# Mutating a minibinder against a MarR family regulator

The target is a MarR family DNA-binding transcriptional regulator from Actinomycetes.

Target sequence: MARWLTTEEQQAWRGLINLTAQLQSVLGRQLQDEHGISLADYEVLGRLHDAPGNRLRVRDLGASLAWEQSRLSHQLARMQRRGLVEREECETDRRGSTFRLTPAGRTAIVKAAPSHVEAVRRLVFDALSAEQVTQLAAVTDGLLTHLHDTFQAAEESVTAD

Starting binder sequence: SEAEDEAEFRREYERRMAANPSHQEALRAYVENGSEEALRELRMIASNYAWEYQEWLRRKRRQ

Predicted starting complex, target first:
Amino acid sequence: MARWLTTEEQQAWRGLINLTAQLQSVLGRQLQDEHGISLADYEVLGRLHDAPGNRLRVRDLGASLAWEQSRLSHQLARMQRRGLVEREECETDRRGSTFRLTPAGRTAIVKAAPSHVEAVRRLVFDALSAEQVTQLAAVTDGLLTHLHDTFQAAEESVTAD
Amino acid sequence: SEAEDEAEFRREYERRMAANPSHQEALRAYVENGSEEALRELRMIASNYAWEYQEWLRRKRRQ
Repeated sequence: MARWLTTEEQQAWRGLINLTAQLQSVLGRQLQDEHGISLADYEVLGRLHDAPGNRLRVRDLGASLAWEQSRLSHQLARMQRRGLVEREECETDRRGSTFRLTPAGRTAIVKAAPSHVEAVRRLVFDALSAEQVTQLAAVTDGLLTHLHDTFQAAEESVTAD
Repeated sequence: SEAEDEAEFRREYERRMAANPSHQEALRAYVENGSEEALRELRMIASNYAWEYQEWLRRKRRQ
């Protein structure tokens, strides 16, 4: 028997969904207007910038972003045409390509990050008290841990079959 | 323990940074020239430490 969300759960759920959608829209415009890159560009560049070798396998990059591989492949192709990332050939890699950050890609992420962080501060954290920030971090960490535990349990069940 | 977990992660994190060309270039520029752009890049990289540690803990909990 399906159990519906309570009134408070519904409020929180709709708040979460609408907040993330609106933040993605506003922050994507900020990046486009100020730096000529999309939010998707920014997220890919950031992951590669942080990675050892400034490179990641497509599978690992997709897992980190929580993106489907077809979406990621299209994004990487667009970014490669713009010179921001480059596909590397690996003779022993049977799972597909590895992508690395180019010098232009490094320049793009390093240039964009300060103003992007300032936008995040203005849009979110300037509206919150220090206590609210602590509570938000705790709630999101707890939910991410729960999701991670749930996905791992489901993955083990599938592979065991 | 928590202290042992953080020590283990710190060693892995340091290995990752040592293998990261952007980090190594920024570190060299800061140490050799005092570059403020390099310091900003180093701070950008470092800002992810706490997040990466929590992600690492979540993956480790299942082992």

All structures and binding effects here come from computation rather than measurement.

1. For p.Arg16Leu + p.Glu25Leu, the prediction is much weaker binding than the parent, here the starting design. Binder Arg16, in helix 1, rests against target Pro52, while Glu25, in helix 2, forms a salt bridge with target Arg106. Leucine is greasy and cannot pair with a charge. The variant has no reliable docked position, and either mutation could be responsible.

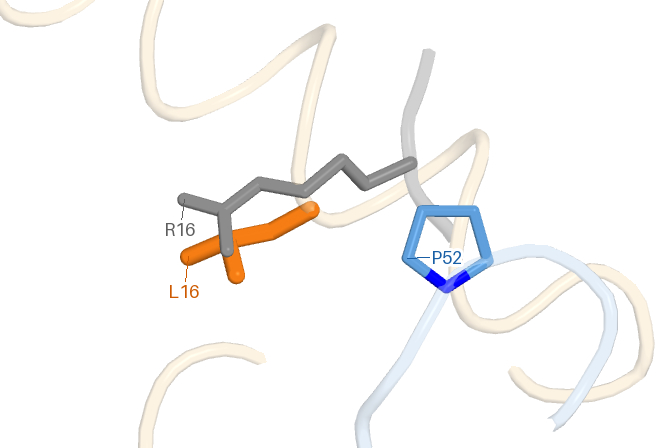
p.Arg16Leu overlaid on the parent's pose near target Pro52, with the old side chain gray, the new one orange and target residues blue. Only one of the repeated predictions is pictured each time, with dashes for its possible hydrogen bonds; the text counts only contacts that most of the models share.

2. If the binder undergoes p.Asn20Tyr + p.Arg61Ser, its complex is predicted to form far less readily. Binder Asn20, in the loop after helix 1, hydrogen-bonds to target Asn54 and the backbone of target His49, Asp50 and Ala51. Arg61, in helix 3, only grazes target Thr145 and Asp149. No convincing complex emerges, plausibly because a bulky ring cannot reproduce the small amide's bonds.

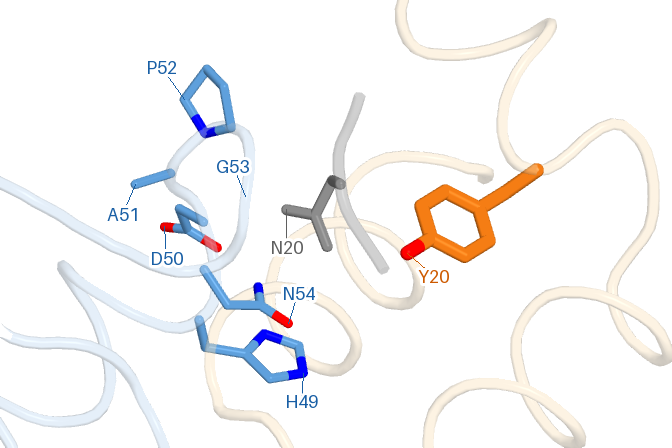
p.Asn20Tyr overlaid on the parent's pose, with target His49 through Asn54.

3. The p.Arg16Tyr + p.Asn48Val variant probably binds far more loosely than the parent. Tyrosine replaces the flexible arginine beside target Pro52, and valine cannot make the hydrogen bond from binder Asn48, in helix 3, to target Asp50. Valine also suits helices poorly. The binder's placement becomes uncertain, so the two effects cannot be separated.

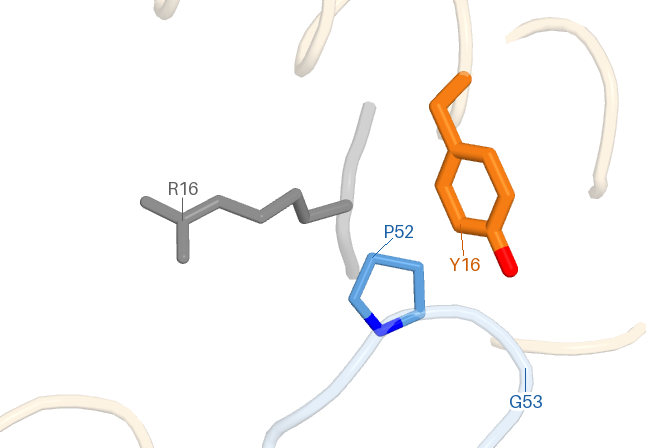
p.Arg16Tyr overlaid on the parent's pose, with target Pro52 and Gly53.

4. With p.Ala19Ser + p.Ile45Leu in place, the binder is predicted to outperform the parent. Binder residue 19, in helix 1, keeps its backbone hydrogen bond to target Gly53, and residue 45, in helix 3, still lies against target His49. These unchanged contacts do not explain the gain, although leucine generally favors helices more than isoleucine does. This variant becomes the parent.

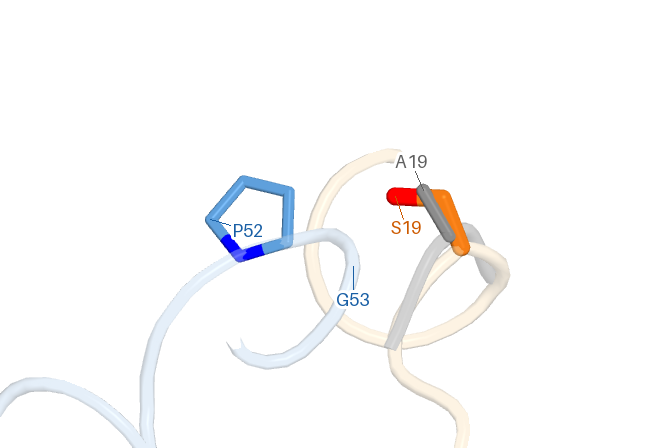
p.Ala19Ser beside target Pro52 and Gly53.

5. For p.Met44Phe + p.Gln54Arg, predicted binding improves. Both sites are in binder helix 3. Phe44 meets the same target residues as methionine, His49, Ile109 and Ala113, and its rigid ring may fill this largely nonpolar patch better. Where Gln54 only brushed target Asp141, Arg54 forms a salt bridge. Binder Ser22 loses contact with target Arg106. Either mutation could supply the gain, and both are carried forward.

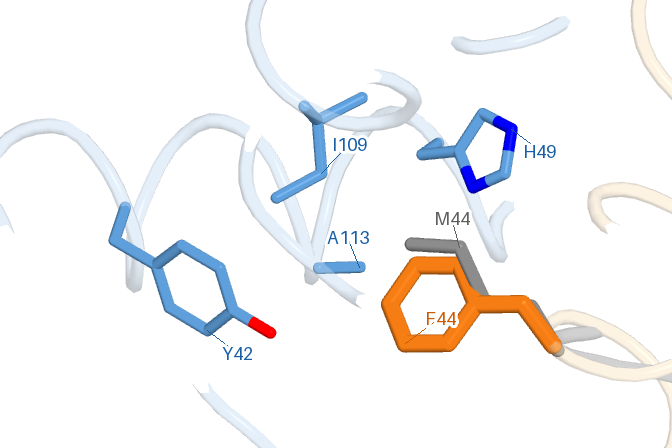
p.Met44Phe among target Tyr42, His49, Ile109 and Ala113.

6. If the binder undergoes p.Trp51Val + p.Arg54His, its complex is expected to form much less readily. In the parent's helix 3, Trp51 leans on target Leu144 and Arg54 pairs with target Asp141. Valine offers much less nonpolar surface, and histidine is shorter than arginine and mostly neutral. Either loss might explain why the binder finds no dependable position.

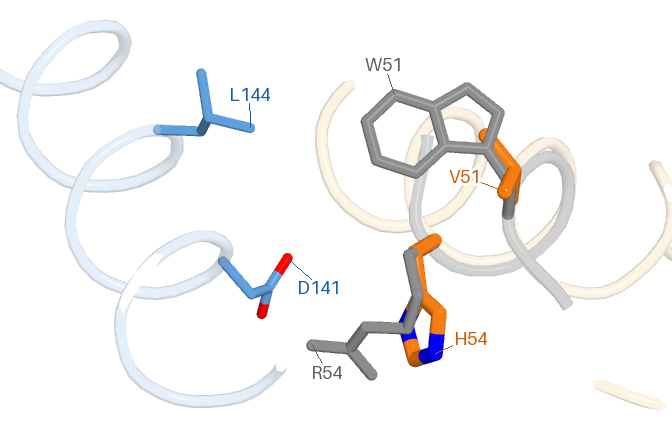
p.Arg54His and p.Trp51Val, with target Asp141 and Leu144.

7. The p.Asn20Tyr + p.Leu45Phe variant is probably a much looser binder than the parent. Tyrosine again displaces the amide that bonds to the target's backbone, while phenylalanine may crowd target His49, where binder Leu45 sits. No trustworthy complex is modelled. Since p.Asn20Tyr also appears in variant 2, this says little about phenylalanine itself.

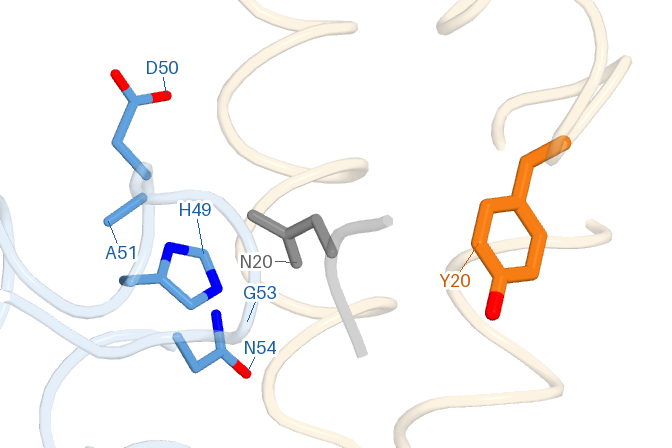
p.Asn20Tyr overlaid on the parent's pose, with target His49, Asp50, Ala51, Gly53 and Asn54.

8. With p.Glu25Gly + p.Phe44Asp in place, the binder falls far short of the parent in predicted binding. Glycine removes the salt bridge to target Arg106 and may loosen binder helix 2. Aspartate puts a charge where the ring covered target His49, Ile109 and Ala113, and burying charge against nonpolar groups is costly. The variant has no well-defined docking.

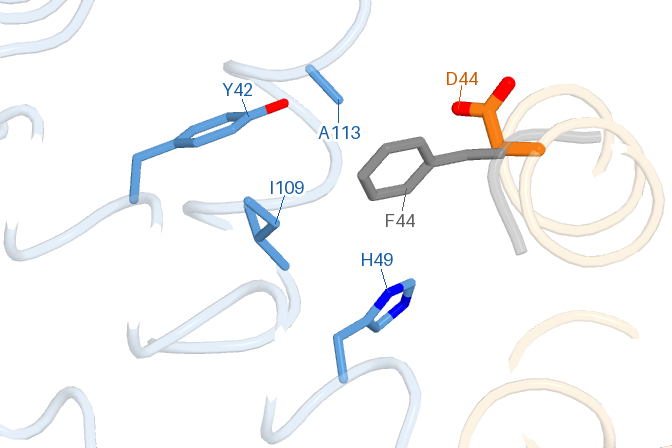
p.Phe44Asp overlaid on the parent's pose, with target Tyr42, His49, Ile109 and Ala113.

9. For p.Leu45Asp + p.Arg59Trp, predicted binding weakens sharply. Binder Leu45 offers target His49 a nonpolar surface, whereas Arg59, late in helix 3, hardly reaches target His148. The variant cannot be placed with confidence. Trading leucine for a short acid seems the likelier cause, though the large tryptophan may also interfere.

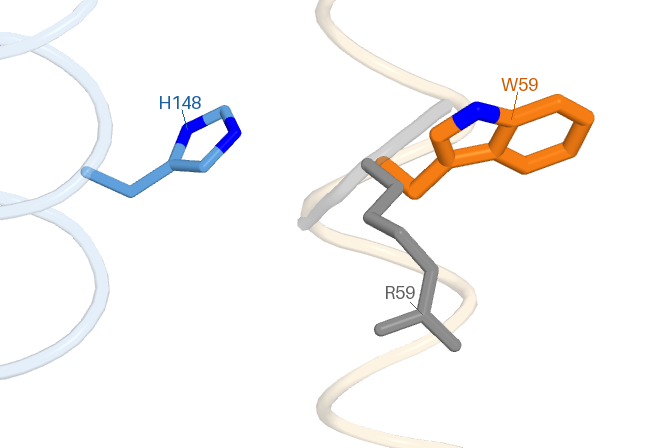
p.Arg59Trp overlaid on the parent's pose, near target His148.

10. If the binder undergoes p.Pro21Asn + p.Arg62Thr, its complex is predicted to form far less readily. Binder Pro21 begins helix 2 and nestles against target Gly53 and Asn54, while Arg62, near the end of helix 3, skims target Gln152. No clear binding arrangement survives. Proline restricts the backbone, so it may help position its hydrogen-bonding neighbors, Asn20 and Ser22.

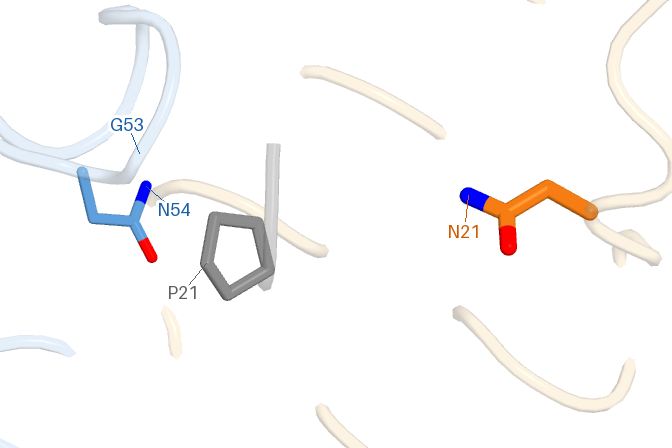
p.Pro21Asn overlaid on the parent's pose, with target Gly53 and Asn54.

11. The p.Glu41Gln + p.Asn48Asp variant probably binds much more loosely than the parent. Binder Glu41, in helix 3, hydrogen-bonds to target His49, touches Val110 and forms a salt bridge with Arg106. Glutamine keeps the shape but drops the charge. Meanwhile, binder Asp48 sets an acid against target Asp50, where asparagine made a hydrogen bond. The docking becomes unreliable, suggesting that charge matters at one or both sites.

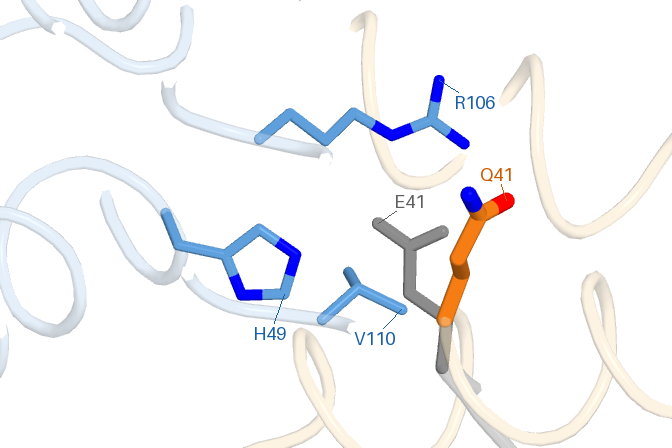
p.Glu41Gln overlaid on the parent's pose, with target His49, Arg106 and Val110.

12. With p.Arg43Lys + p.Glu52Asn in place, the binder is expected to outperform the parent. Both sites are in helix 3, and residue 43 makes no lasting target contact before or after. Binder Glu52 sat close to the like charge of target Asp50, whereas Asn52 hydrogen-bonds to it. Binder Arg16 also gains a salt bridge to that aspartate, though Asn20 loses its bond to the aspartate's backbone. Relieved repulsion is a plausible explanation, but is not tested alone. This variant becomes the parent.

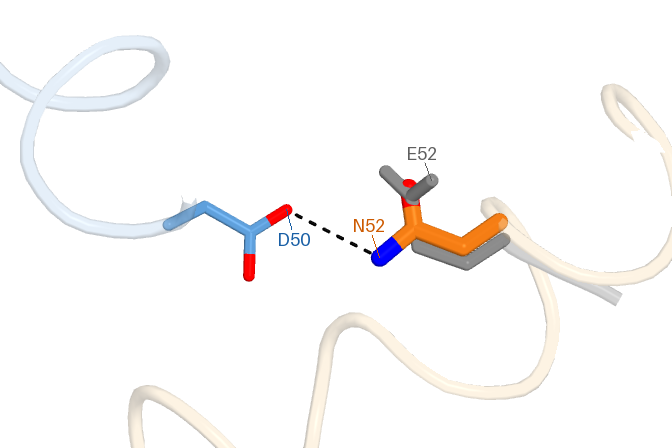
p.Glu52Asn beside target Asp50.

13. For p.Leu45Ile + p.Arg58Lys, predicted binding is greatly weakened. The restored Ile45 still contacts target His49. Binder Arg58, in helix 3, forms a salt bridge with target Asp141, lies along Leu144, Thr145 and His148, and hydrogen-bonds to the latter two. Lys58 keeps only the salt bridge. Binder Asn48, Trp51 and Arg62 also lose interactions, while Arg16 and Ser22 gain some. Charge alone may not replace arginine's broad, hydrogen-bonding tip, although undoing p.Ile45Leu could contribute.

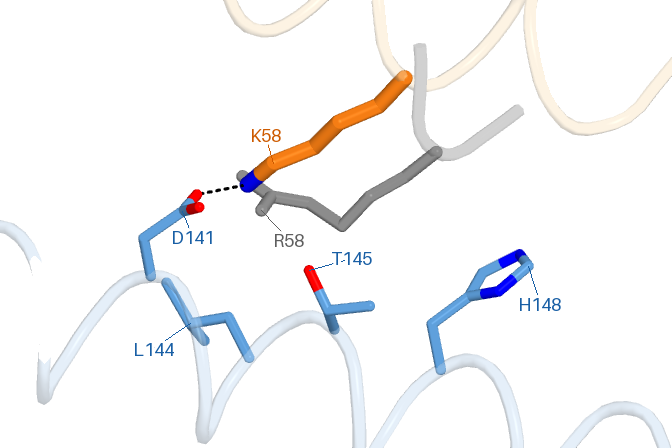
p.Arg58Lys with target Asp141, Leu144, Thr145 and His148.

14. If the binder undergoes p.Ser19Glu + p.Phe44Ala, its complex is expected to form much less readily. Binder Glu19 retains the backbone bond to target Gly53, and Asn20 regains its bond to the backbone of target Asp50. Ala44, however, no longer reaches target His49, Ile109 or Ala113. That vacated patch is the most apparent cause, though the added acid is not ruled out.

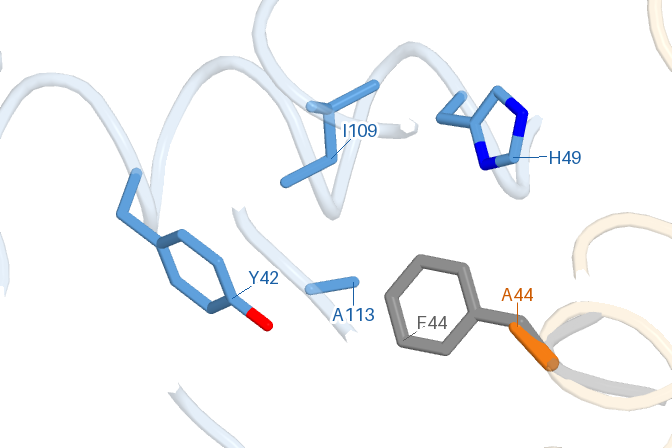
p.Phe44Ala with target Tyr42, His49, Ile109 and Ala113.

15. The p.Tyr13Phe + p.Ser19Ala variant is probably a far looser binder than the parent. Binder residue 13, in helix 1, has no persistent target contact in either form. Yet the binder shifts, Ala19 loses the backbone bond to target Gly53, and both Arg16 and Asn48 lose their interactions with target Asp50. Alanine made that backbone bond in the starting design, so the contacts alone do not explain the shift. One or both missing hydroxyls may support the binder's shape.

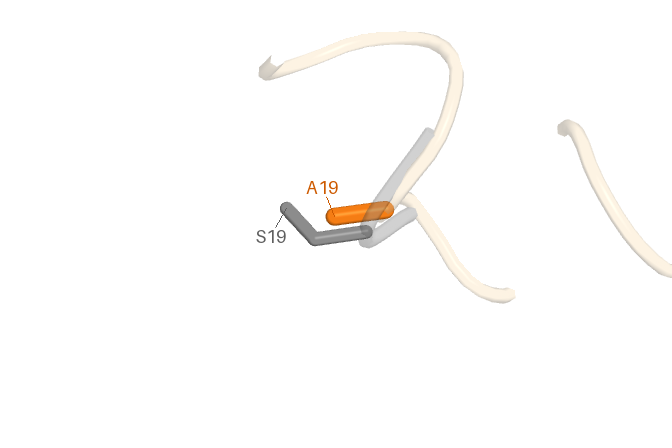
p.Ser19Ala with the parent overlaid on the new pose, and no target residue near enough to draw.

16. With p.Asn20Tyr + p.Arg62His in place, the binder is predicted to underperform the parent badly. In this parent, Asn20 bonds to target Asn54 and the backbone of His49 and Ala51, while binder Arg62 rests on target His148 and Gln152. Both sites receive rings that may fit poorly, and no credible complex results.

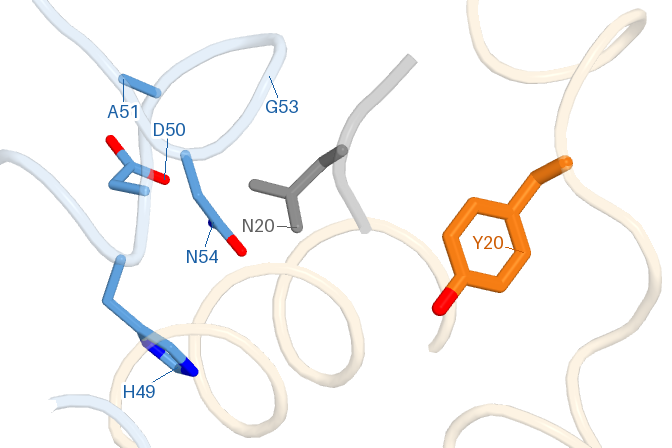
p.Asn20Tyr overlaid on the parent's pose, beside target His49, Asp50, Ala51, Gly53 and Asn54.

17. For p.Arg16Leu + p.Ser22Thr, predicted binding drops steeply. Binder Arg16 now pairs with target Asp50 besides touching Pro52, and leucine cannot keep that salt bridge. Binder Ser22, in helix 2, hydrogen-bonds to target Asn54 through both backbone and side chain. Threonine keeps the hydroxyl, but its extra methyl may crowd the site. Without a settled docking, neither mutation can be singled out.

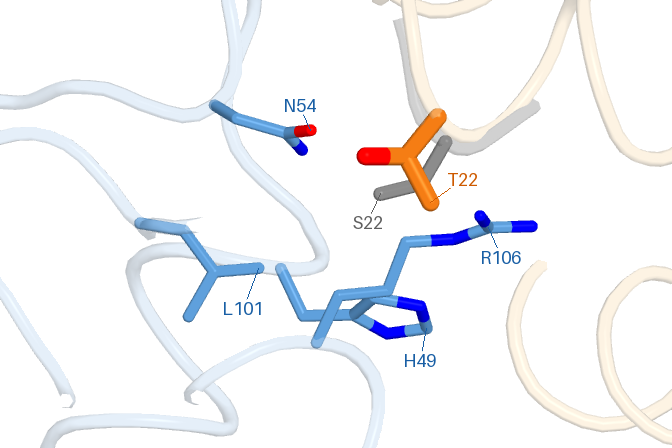
p.Ser22Thr overlaid on the parent's pose, with target His49, Asn54, Leu101 and Arg106.

18. If the binder undergoes p.Asn20Tyr + p.Arg58Tyr, its complex is predicted to form far less readily. These mutations replace binder Asn20, which grips the target loop, and Arg58, which spans target Asp141 to His148. Tyrosine lacks both the compact amide and the positive charge, and the binder's position is left unresolved. Every variant carrying Tyr20 fares this way, which casts suspicion on it, although it always comes with another mutation.

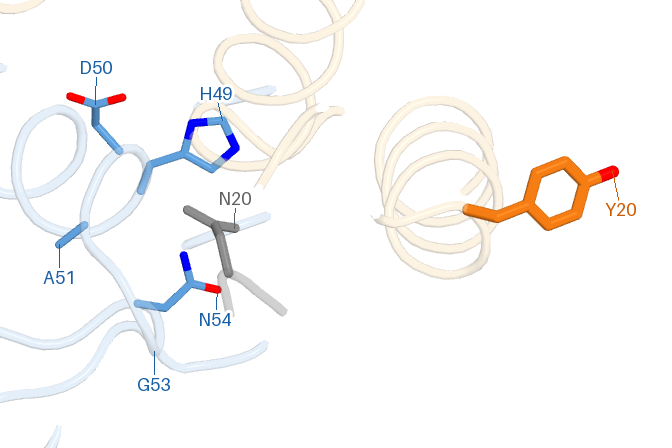
p.Asn20Tyr overlaid on the parent's pose, near target His49, Asp50, Ala51, Gly53 and Asn54.

The best design overall is variant 12, carrying p.Ala19Ser + p.Arg43Lys + p.Met44Phe + p.Ile45Leu + p.Glu52Asn + p.Gln54Arg. Its interface is confidently modelled, and its predicted binding is far better than the starting design's.

Final binder sequence: SEAEDEAEFRREYERRMASNPSHQEALRAYVENGSEEALRELKFLASNYAWNYREWLRRKRRQ

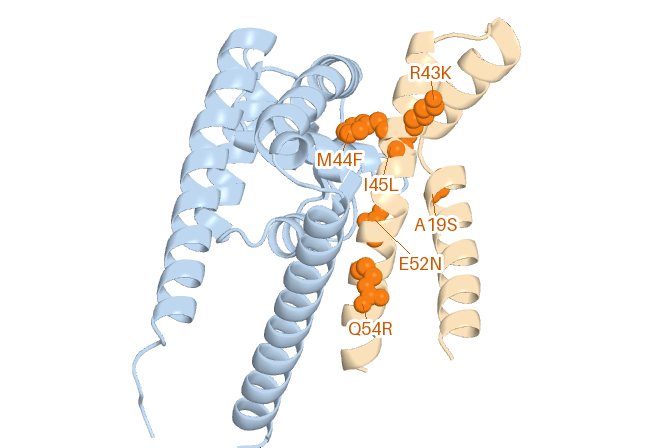
The whole final complex, with the target pale blue, the binder pale orange and side chains that differ from the start as orange spheres.

Because the mutations come in pairs, preferences at single positions remain inferences. At the target stretch from His49 to Asn54, the predictions favor compact binder residues: Ser19, Asn20, Pro21 and Ser22. Target Asp50 suits a positive Arg16 and neutral amides at binder positions 48 and 52, while target Arg106 suits the acids Glu25 and Glu41.

The predictions also favor nonpolar packing, with binder Phe44 over target His49, Ile109 and Ala113, Leu45 against target His49, and Trp51 on target Leu144. Along the target helix from Asp141 to Gln152, they favor arginines: binder Arg54 and Arg58 pair with Asp141, Arg61 pairs with Asp149, and Arg62 lies against His148 and Gln152.

They argue against acids facing target Asp50, a bulky ring at binder position 20, small or charged residues at 44, and an acid at 45. Even conservative swaps, such as lysine for Arg58 or phenylalanine for Tyr13, deserve caution.